Target, a bacterial BrnT family toxin: MRIVDIIWRPEIIDKLSWKHGVTAEEVDQVLFGHPLFRKVQKGQIPGENVYAAFGRTESGRYLTVFFIYKQSREALVLTARDMDSSERKAYERR

Starting nanobody (VHH): QVQLQESGGGLVQAGGSLRLSCAASGSISSFLLMGWYRQAPGKEREFVATISRRGSTDYADSVKGRFTISRDNAKNTVYLQMNSLKPEDTAVYYCAVYDSRLVRLTGSGHYWGQGTQVTVSS

This is the structural model for those sequences.
């Protein structure tokens, strides 16, 4: 999967900060680093499914990023949080 | 620290055009997201358009096809071209930038301009 850019809405940036303590820069680092991608669910629009990206920030933080992968190859970020222990183990095993 | 100065607002007849500019002091090359918001009297501030670091844009449904956001990194400036203006576009328009790396330094990753008035008469 190739992501050419992130589509941000400001309310999502605020939610990431308020609810999860995650910055938009950390999400950018994960999506444009070497993440593991996983399809999570079918989207409402054909060819635009929901994915998770598992990756690490430059500081080493383990994040799970949920996004819609659009036909334009842009990621519409929905939310992000720290990986749980099972996600981290699966990510490190890969 | 980033300071934002909007310009280009004014009074225009319906169907007309305006181009808003937002000049940033300091470097904008690392900003993930720049954008425009607007607030009409008695209403909440609403999203108009954003442009991401790599050039991807997003628009509110009410302005799609009429407004175009762009950025000029050499001039540290973001623009909003507003065409086919309607009376319901009347609002104060605010420039915003987002730099989440500044959250620990300033307590906020959001920087707002002072706003520029756009008035569309019939």
């Amino acid at each position: 999967m190739r992501i050419v850019d992130i589509i941000w809405r400001p309310e999502i940036i605020d939610k990431l900060s308020w609810k999860h303590g995650v910055t938009a820069e950390e999400v950018d680092q994960v999506l444009f680093g070497h993440p593991l991608f996983r399809k999570v669910q079918k989207g409402q629009i054909p060819g635009e499914n929901v994915y998770a990206a598992f990756g690490r920030t430059e500081s080493g933080r383990y994040l799970t990023v949920f996004f819609i992968y659009k036909q334009s190859r842009e990621a519409l970020v929905l939310t992000a949080r720290d990986m749980d222990s099972s996600e981290r183990k699966a990510y490190e095993r890969r | 620290q980033v300071q934002l100065q909007e310009s280009g607002g004014g009074l225009v007849q319906a169907g007309g055009s305006l181009r808003l500019s937002c000049a940033a002091s300091g470097s904008i090359s690392s900003f993930l997201l720049m954008g425009w918001y607007r607030q009409a009297p008695g209403k909440e501030r609403e999203f108009v358009a954003t442009i991401s670091r790599r050039g991807s844009t997003d628009y509110a449904d009410s302005v799609k096809g009429r407004f175009t956001i762009s950025r000029d990194n050499a001039k540290n400036t973001v623009y909003l071209q507003m065409n086919s203006l309607k009376p319901e576009d009347t609002a104060v328009y605010y420039c915003a930038v987002y730099d989440s790396r500044l959250v620990r330094l300033t307590g906020s990753g959001h920087y707002w301009g002072q706003g520029t008035q756009v008035t569309v008469s019939s």

The site combines a loop of the target (Val4 to Arg9), helical residues (Pro10, Ile13, Asp14, Ser17, Ala24, Glu25, Asp28 and Phe32), Thr23 in another loop and Glu74 on a strand. Numbering is sequential along each chain, not by an antibody scheme, and substitutions are always in the binder. All structures and binding effects here are computed predictions, not experimental measurements.

## Round 1: positions 55, 58 and 98

Together, p.Gly55Lys, p.Asp58Pro and p.Tyr98His are predicted to weaken binding. In CDR2, Lys55 loses glycine's backbone hydrogen bond to target Asp5, and Pro58 only grazes target Ile7. In CDR3, the smaller His98 keeps tyrosine's contact with target Pro10 but not Ile13. The starting design remains the current lead.

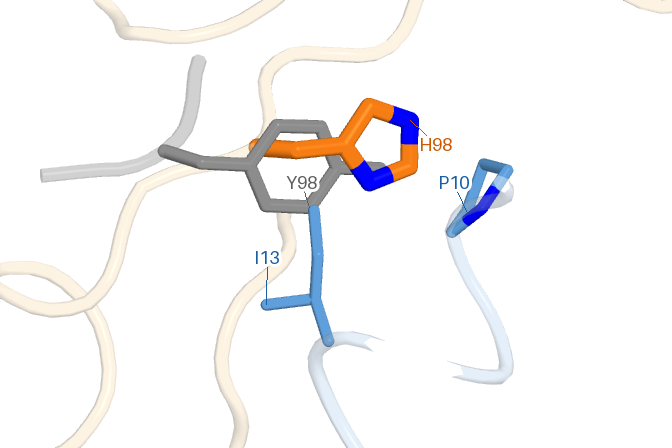
p.Tyr98His beside target Pro10 and Ile13, with the old side chain gray, the new one orange and target residues blue. In every panel, a dashed line is a polar contact in that particular model; the text counts only contacts that most of the models share.

## Round 2: positions 53, 58 and 98

Predicted affinity is lower with p.Arg53Asn, p.Asp58Leu and p.Tyr98Arg. The variant cannot be placed reliably, so its contacts are unknown. Neutral Asn53 cannot replace arginine's salt bridges to target Glu25 and Asp28, and Arg98 may suit the nonpolar Pro10 and Ile13 poorly.

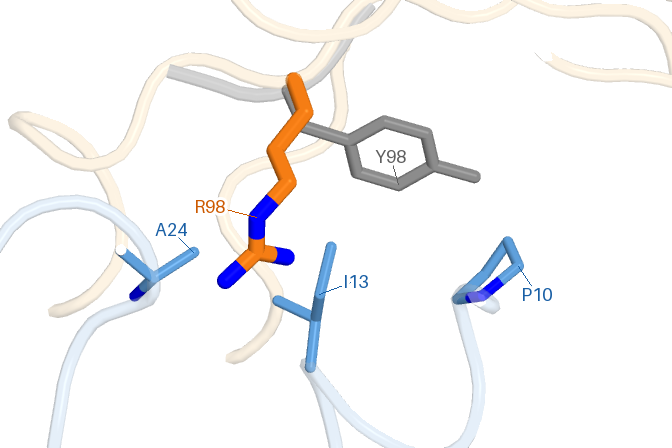
p.Tyr98Arg, overlaid on the earlier pose, with target Pro10, Ile13 and Ala24.

## Round 3: position 100

The CDR3 substitution p.Ser100Phe is predicted to be deleterious. Serine rests against target Thr23, whereas phenylalanine meets Glu25. Binder residues 54 and 55 also lose their backbone hydrogen bonds to target Asp5, suggesting that the bulky ring disturbs the wider fit.

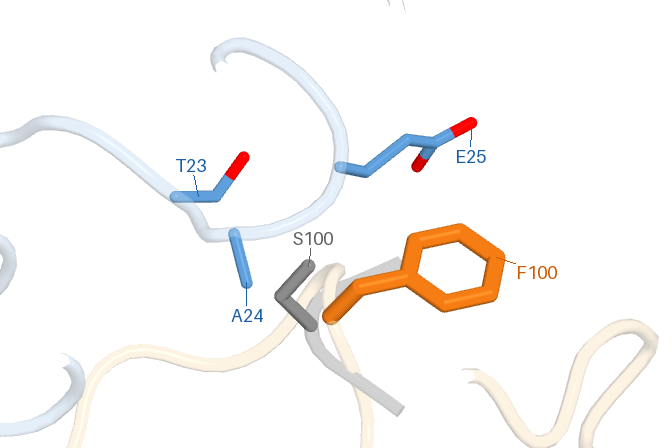
p.Ser100Phe with target Thr23, Ala24 and Glu25.

## Round 4: positions 33, 56 and 110

A variant with p.Leu33Pro, p.Ser56Asp and p.His110Tyr scores far below the current lead, and its binding mode is uncertain. Leu33 in CDR1 normally packs against target Trp8, while Ser56 in CDR2 hydrogen-bonds to target Asp5 and Glu74, acids that could repel an aspartate. His110 in CDR3 has no stable contact to lose.

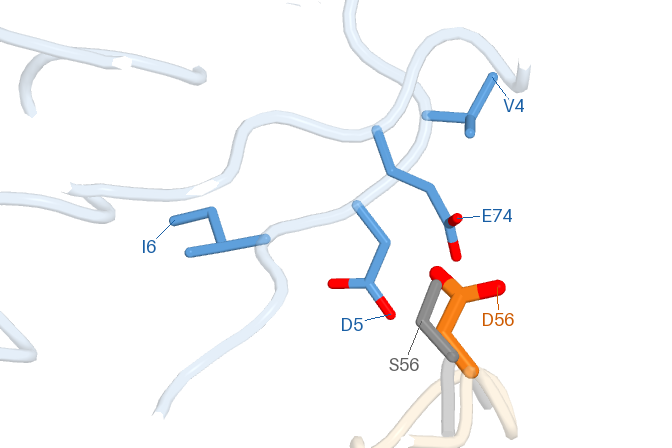
p.Ser56Asp, overlaid on the earlier pose, with target Val4, Asp5, Ile6 and Glu74.

## Round 5: positions 50, 53 and 54

In CDR2, p.Thr50Val, p.Arg53Glu and p.Arg54Trp are expected to reduce affinity sharply. No dependable pose emerges. Thr50 only brushes target Trp8, but the two arginines supply salt bridges to target Asp5, Glu25 and Asp28. Removing both and adding a negative charge probably mismatches this acidic surface.

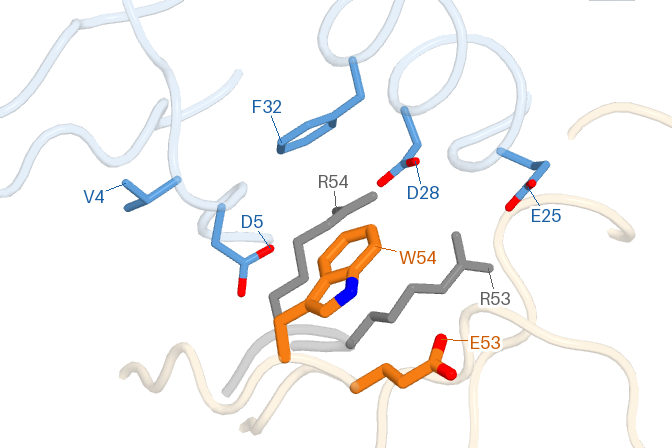
p.Arg53Glu and p.Arg54Trp, overlaid on the earlier pose, with target Val4, Asp5, Glu25, Asp28 and Phe32.

## Round 6: positions 32 and 53

The pair p.Leu32Gln and p.Arg53Lys is predicted to be beneficial. In CDR1, Gln32 keeps leucine's contact with target Ala24, gives up Glu25 and Asp28, and gains a hydrogen bond to Trp8. Lys53 stays positive but loses arginine's salt bridges, so the contacts do not readily explain the gain. This variant becomes the current lead.

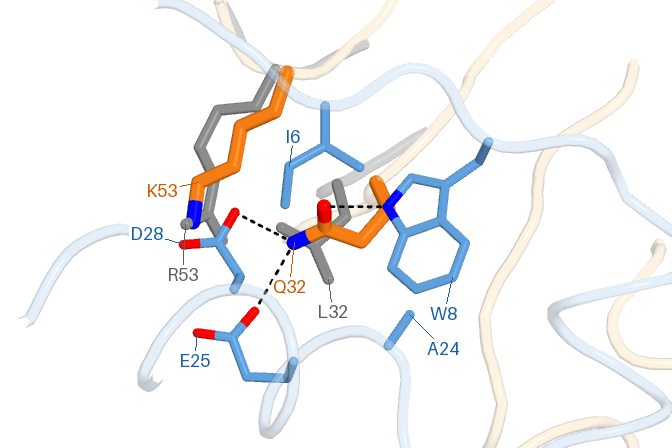
p.Leu32Gln and p.Arg53Lys with target Ile6, Trp8, Ala24, Glu25 and Asp28.

## Round 7: position 52

On its own, p.Ser52Tyr in CDR2 is predicted to strengthen binding. Serine's hydrogen bond to target Asp5 gives way to packing against Ile7 and Trp8 and a hydrogen bond to the Trp8 backbone. Binder Tyr98 also gains contacts with target Ile13 and Asp14. The added packing apparently outweighs the loss of binder Arg54's salt bridge to Asp5, and Tyr52 is carried forward.

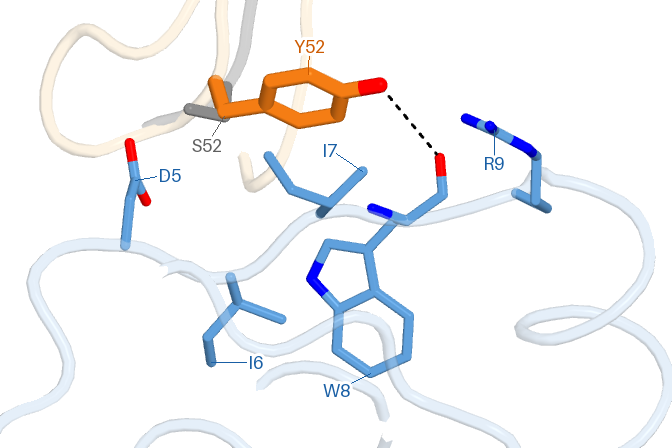
p.Ser52Tyr with target residues Asp5 to Arg9.

## Round 8: position 103

The substitution p.Val103Tyr in CDR3 is predicted to be neutral. Valine touches target Ser17, and tyrosine reaches Asp14 as well. Covering more of this polar surface seems to add little, and the current lead keeps Val103.

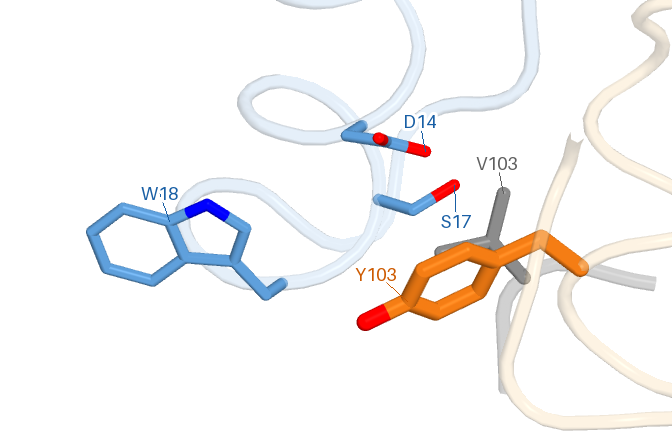
p.Val103Tyr with target Asp14, Ser17 and Trp18.

## Round 9: positions 58, 100 and 110

With p.Asp58Tyr, p.Ser100Gly and p.His110Tyr, predicted affinity is higher. Tyr58 lies against target Ile7, Arg9 and Pro10, where aspartate has no lasting contact in the preceding lead. Gly100 replaces serine's hydrogen bonds to target Ala24 and Glu25 with one from its backbone to Glu25. Residue 110 moves from target Pro10 to Ile13.

The pose also shifts. Binder Leu33 reaches target Ile13, framework Phe47 meets Pro10, and Thr50 hydrogen-bonds to the Trp8 backbone. Meanwhile, binder Gln32 lets go of target Trp8 and Ala24, and Tyr52 leaves Ile7. Broader nonpolar packing may explain the gain, though no single substitution can be credited. All three enter the current lead.

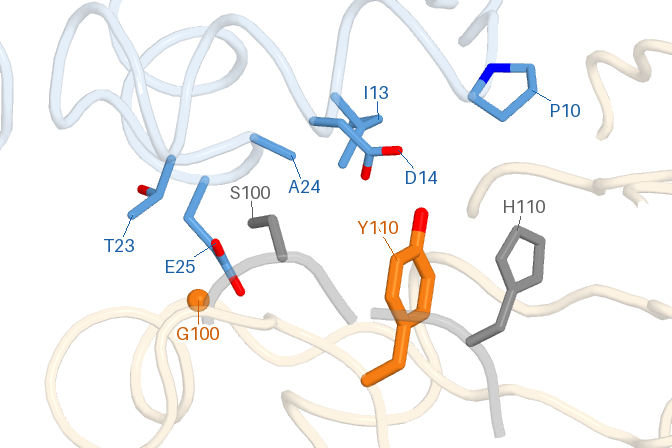
p.Ser100Gly and p.His110Tyr with target Pro10, Ile13, Asp14, Thr23, Ala24 and Glu25.

## Round 10: positions 52 and 58

Combining p.Tyr52Thr and p.Tyr58Phe leaves predicted affinity about the same. Phe58 keeps tyrosine's packing partners, suggesting that the hydroxyl is dispensable. Thr52 packs against and hydrogen-bonds to target Asp5, but gives up tyrosine's contacts with Ile6, Trp8 and Asp28. Binder Phe31 may compensate by settling against target Ala24, Glu25 and Asp28. The current lead is unchanged.

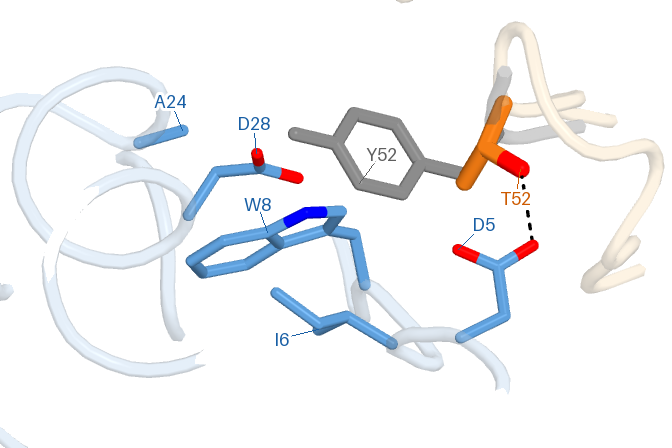
p.Tyr52Thr with target Asp5, Ile6, Trp8, Ala24 and Asp28.

## Round 11: positions 98 and 99

The variant with p.Tyr98Phe and p.Asp99Ala scores below the current lead. Phe98 retains target Ile13 but loses tyrosine's packing against Ala24 and Glu25 and its hydrogen bond to the Ala24 backbone. Binder Gly100 loses its bond to target Glu25 too. Ala99 removes a negative charge near Glu25, but any relief appears insufficient.

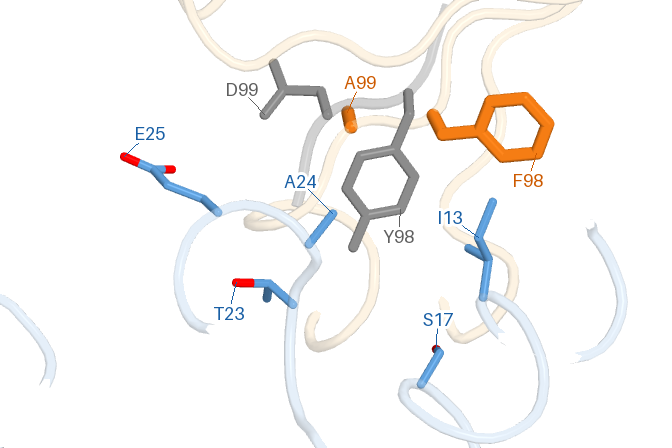
p.Tyr98Phe and p.Asp99Ala with target Ile13, Ser17, Thr23, Ala24 and Glu25.

## Round 12: positions 99 and 100

Together, p.Asp99Gly and p.Gly100Ile are expected to reduce affinity. The like-charge pairing with target Glu25 again disappears, but Ile100 packs against that residue in place of glycine's backbone hydrogen bond. Binder Tyr98 loses target Glu25 and Tyr110 loses Ile13, possibly because CDR3 is reshaped.

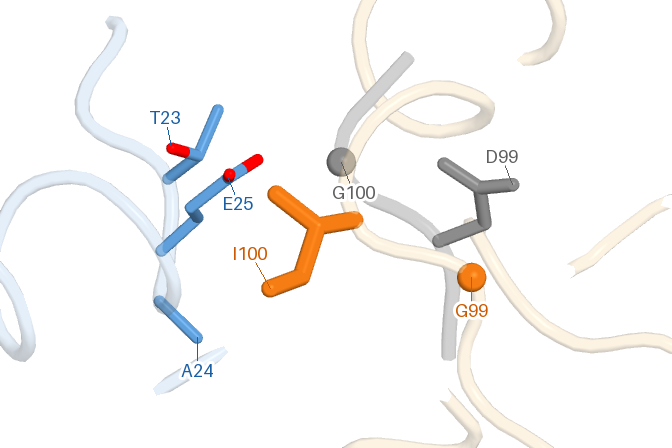
p.Asp99Gly and p.Gly100Ile with target Thr23, Ala24 and Glu25.

## Round 13: positions 55 and 100

Introducing p.Gly55Ser and p.Gly100Arg is predicted to be deleterious. Ser55 preserves the backbone bond to target Asp5. Arg100 trades glycine's hydrogen bond for a salt bridge to target Glu25 and touches Thr23, yet binder Tyr98 and Tyr110 lose the same contacts as in round 12. Bulk at 100 may cost more than a matching charge repays.

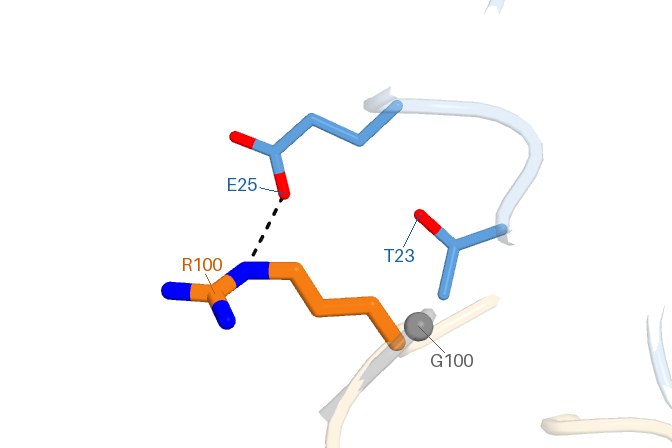
p.Gly100Arg with target Thr23 and Glu25.

## Round 14: positions 52 and 58

Predicted affinity is much lower with p.Tyr52Glu and p.Tyr58Arg, and no credible pose is found. Both rings that cover the target from Asp5 to Pro10 are gone. In the lead's pose, Glu52 would approach target Asp5 and Asp28, and Arg58 would approach Arg9, so repulsion may compound the lost packing.

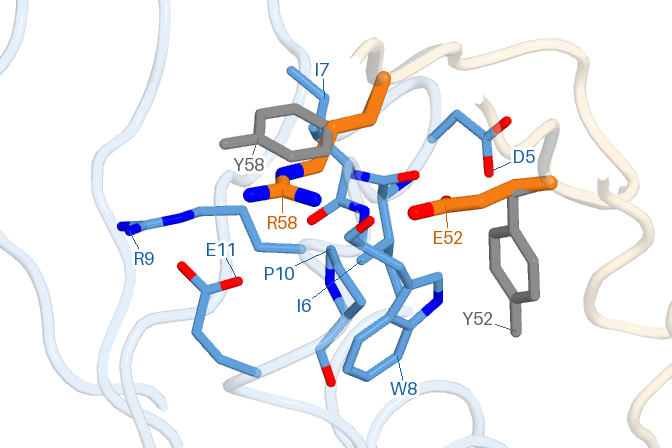
p.Tyr52Glu and p.Tyr58Arg, overlaid on the earlier pose, with target residues Asp5 to Glu11.

## Round 15: position 56

Alone, p.Ser56Tyr is predicted to weaken binding greatly. Tyrosine keeps the backbone bond to target Asp5 and packs against Asp5, Ile7 and Glu74, but serine's side-chain hydrogen bonds to the two acids vanish. Binder Thr50 and Arg54 also lose hydrogen bonds, to target Trp8 and Asp5 respectively. The position appears to need a small hydrogen-bond donor.

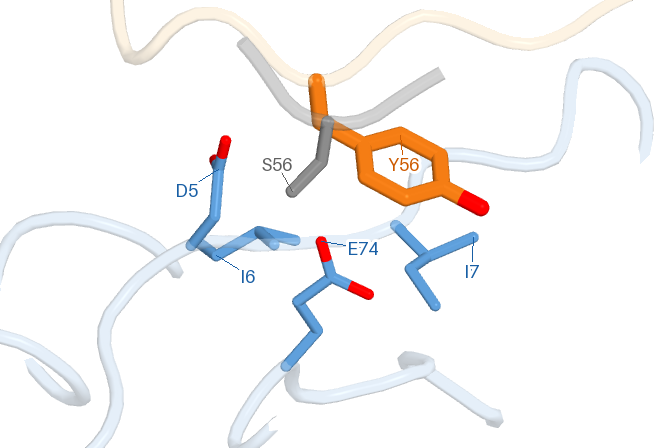
p.Ser56Tyr with target Asp5, Ile6, Ile7 and Glu74.

## Round 16: positions 33 and 56

The combination of p.Leu33Pro and p.Ser56Arg scores far below the current lead, with no trustworthy pose. Proline may disrupt CDR1 and leucine's packing against target Trp8 and Ile13. Arginine complements target Asp5 and Glu74 in charge but may be too long to replace serine. The two effects cannot be separated.

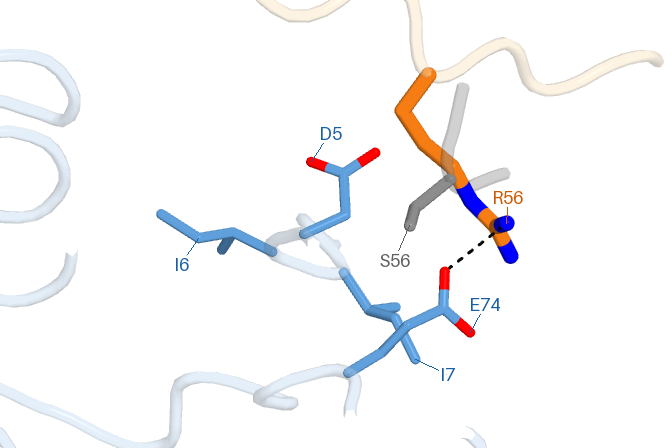
p.Ser56Arg with target Asp5, Ile6, Ile7 and Glu74.

## The resulting design

The best design is that of round 9, carrying p.Leu32Gln, p.Ser52Tyr, p.Arg53Lys, p.Asp58Tyr, p.Ser100Gly and p.His110Tyr. It scores far above the start, and its interface is modelled with confidence.

Final sequence: QVQLQESGGGLVQAGGSLRLSCAASGSISSFQLMGWYRQAPGKEREFVATIYKRGSTYYADSVKGRFTISRDNAKNTVYLQMNSLKPEDTAVYYCAVYDGRLVRLTGSGYYWGQGTQVTVSS

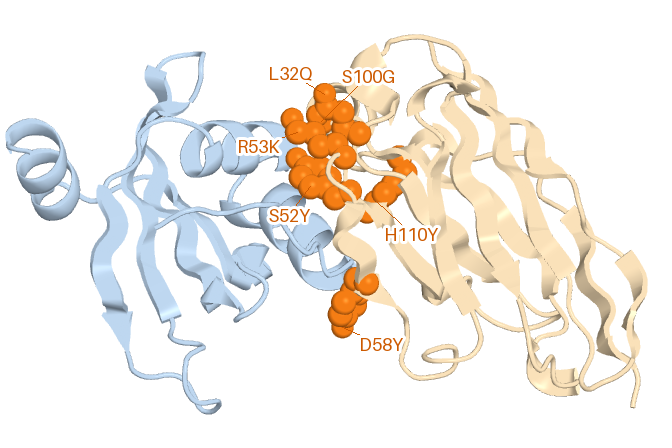
The final complex, with the target pale blue, the binder pale orange and side chains that differ from the start as orange spheres.

## What this target wants

The predictions favor a CDR2 that grips the target's acidic patch. Binder Lys53 and Arg54 supply positive charge for target Asp28, and Arg54 also pairs with Asp5. The backbone of binder residues 54 to 56 hydrogen-bonds to Asp5, while the small Ser56 links Asp5 and Glu74.

They also favor aromatic and nonpolar packing over target Ile6 to Ile13, supplied by binder Leu33, Phe47, Tyr52, Tyr58, Tyr98 and Tyr110. Tyrosine at 52 improves on serine, though threonine is tolerated alongside Phe58. In CDR3, Tyr98 and a small residue at 100 suit target Ala24 and Glu25.

The predictions argue against bulk at binder positions 56 and 100, even when it adds contacts. Acids at 52, 53 or 56 and proline at 33 also look unfavorable, although each appears only in combination with other substitutions.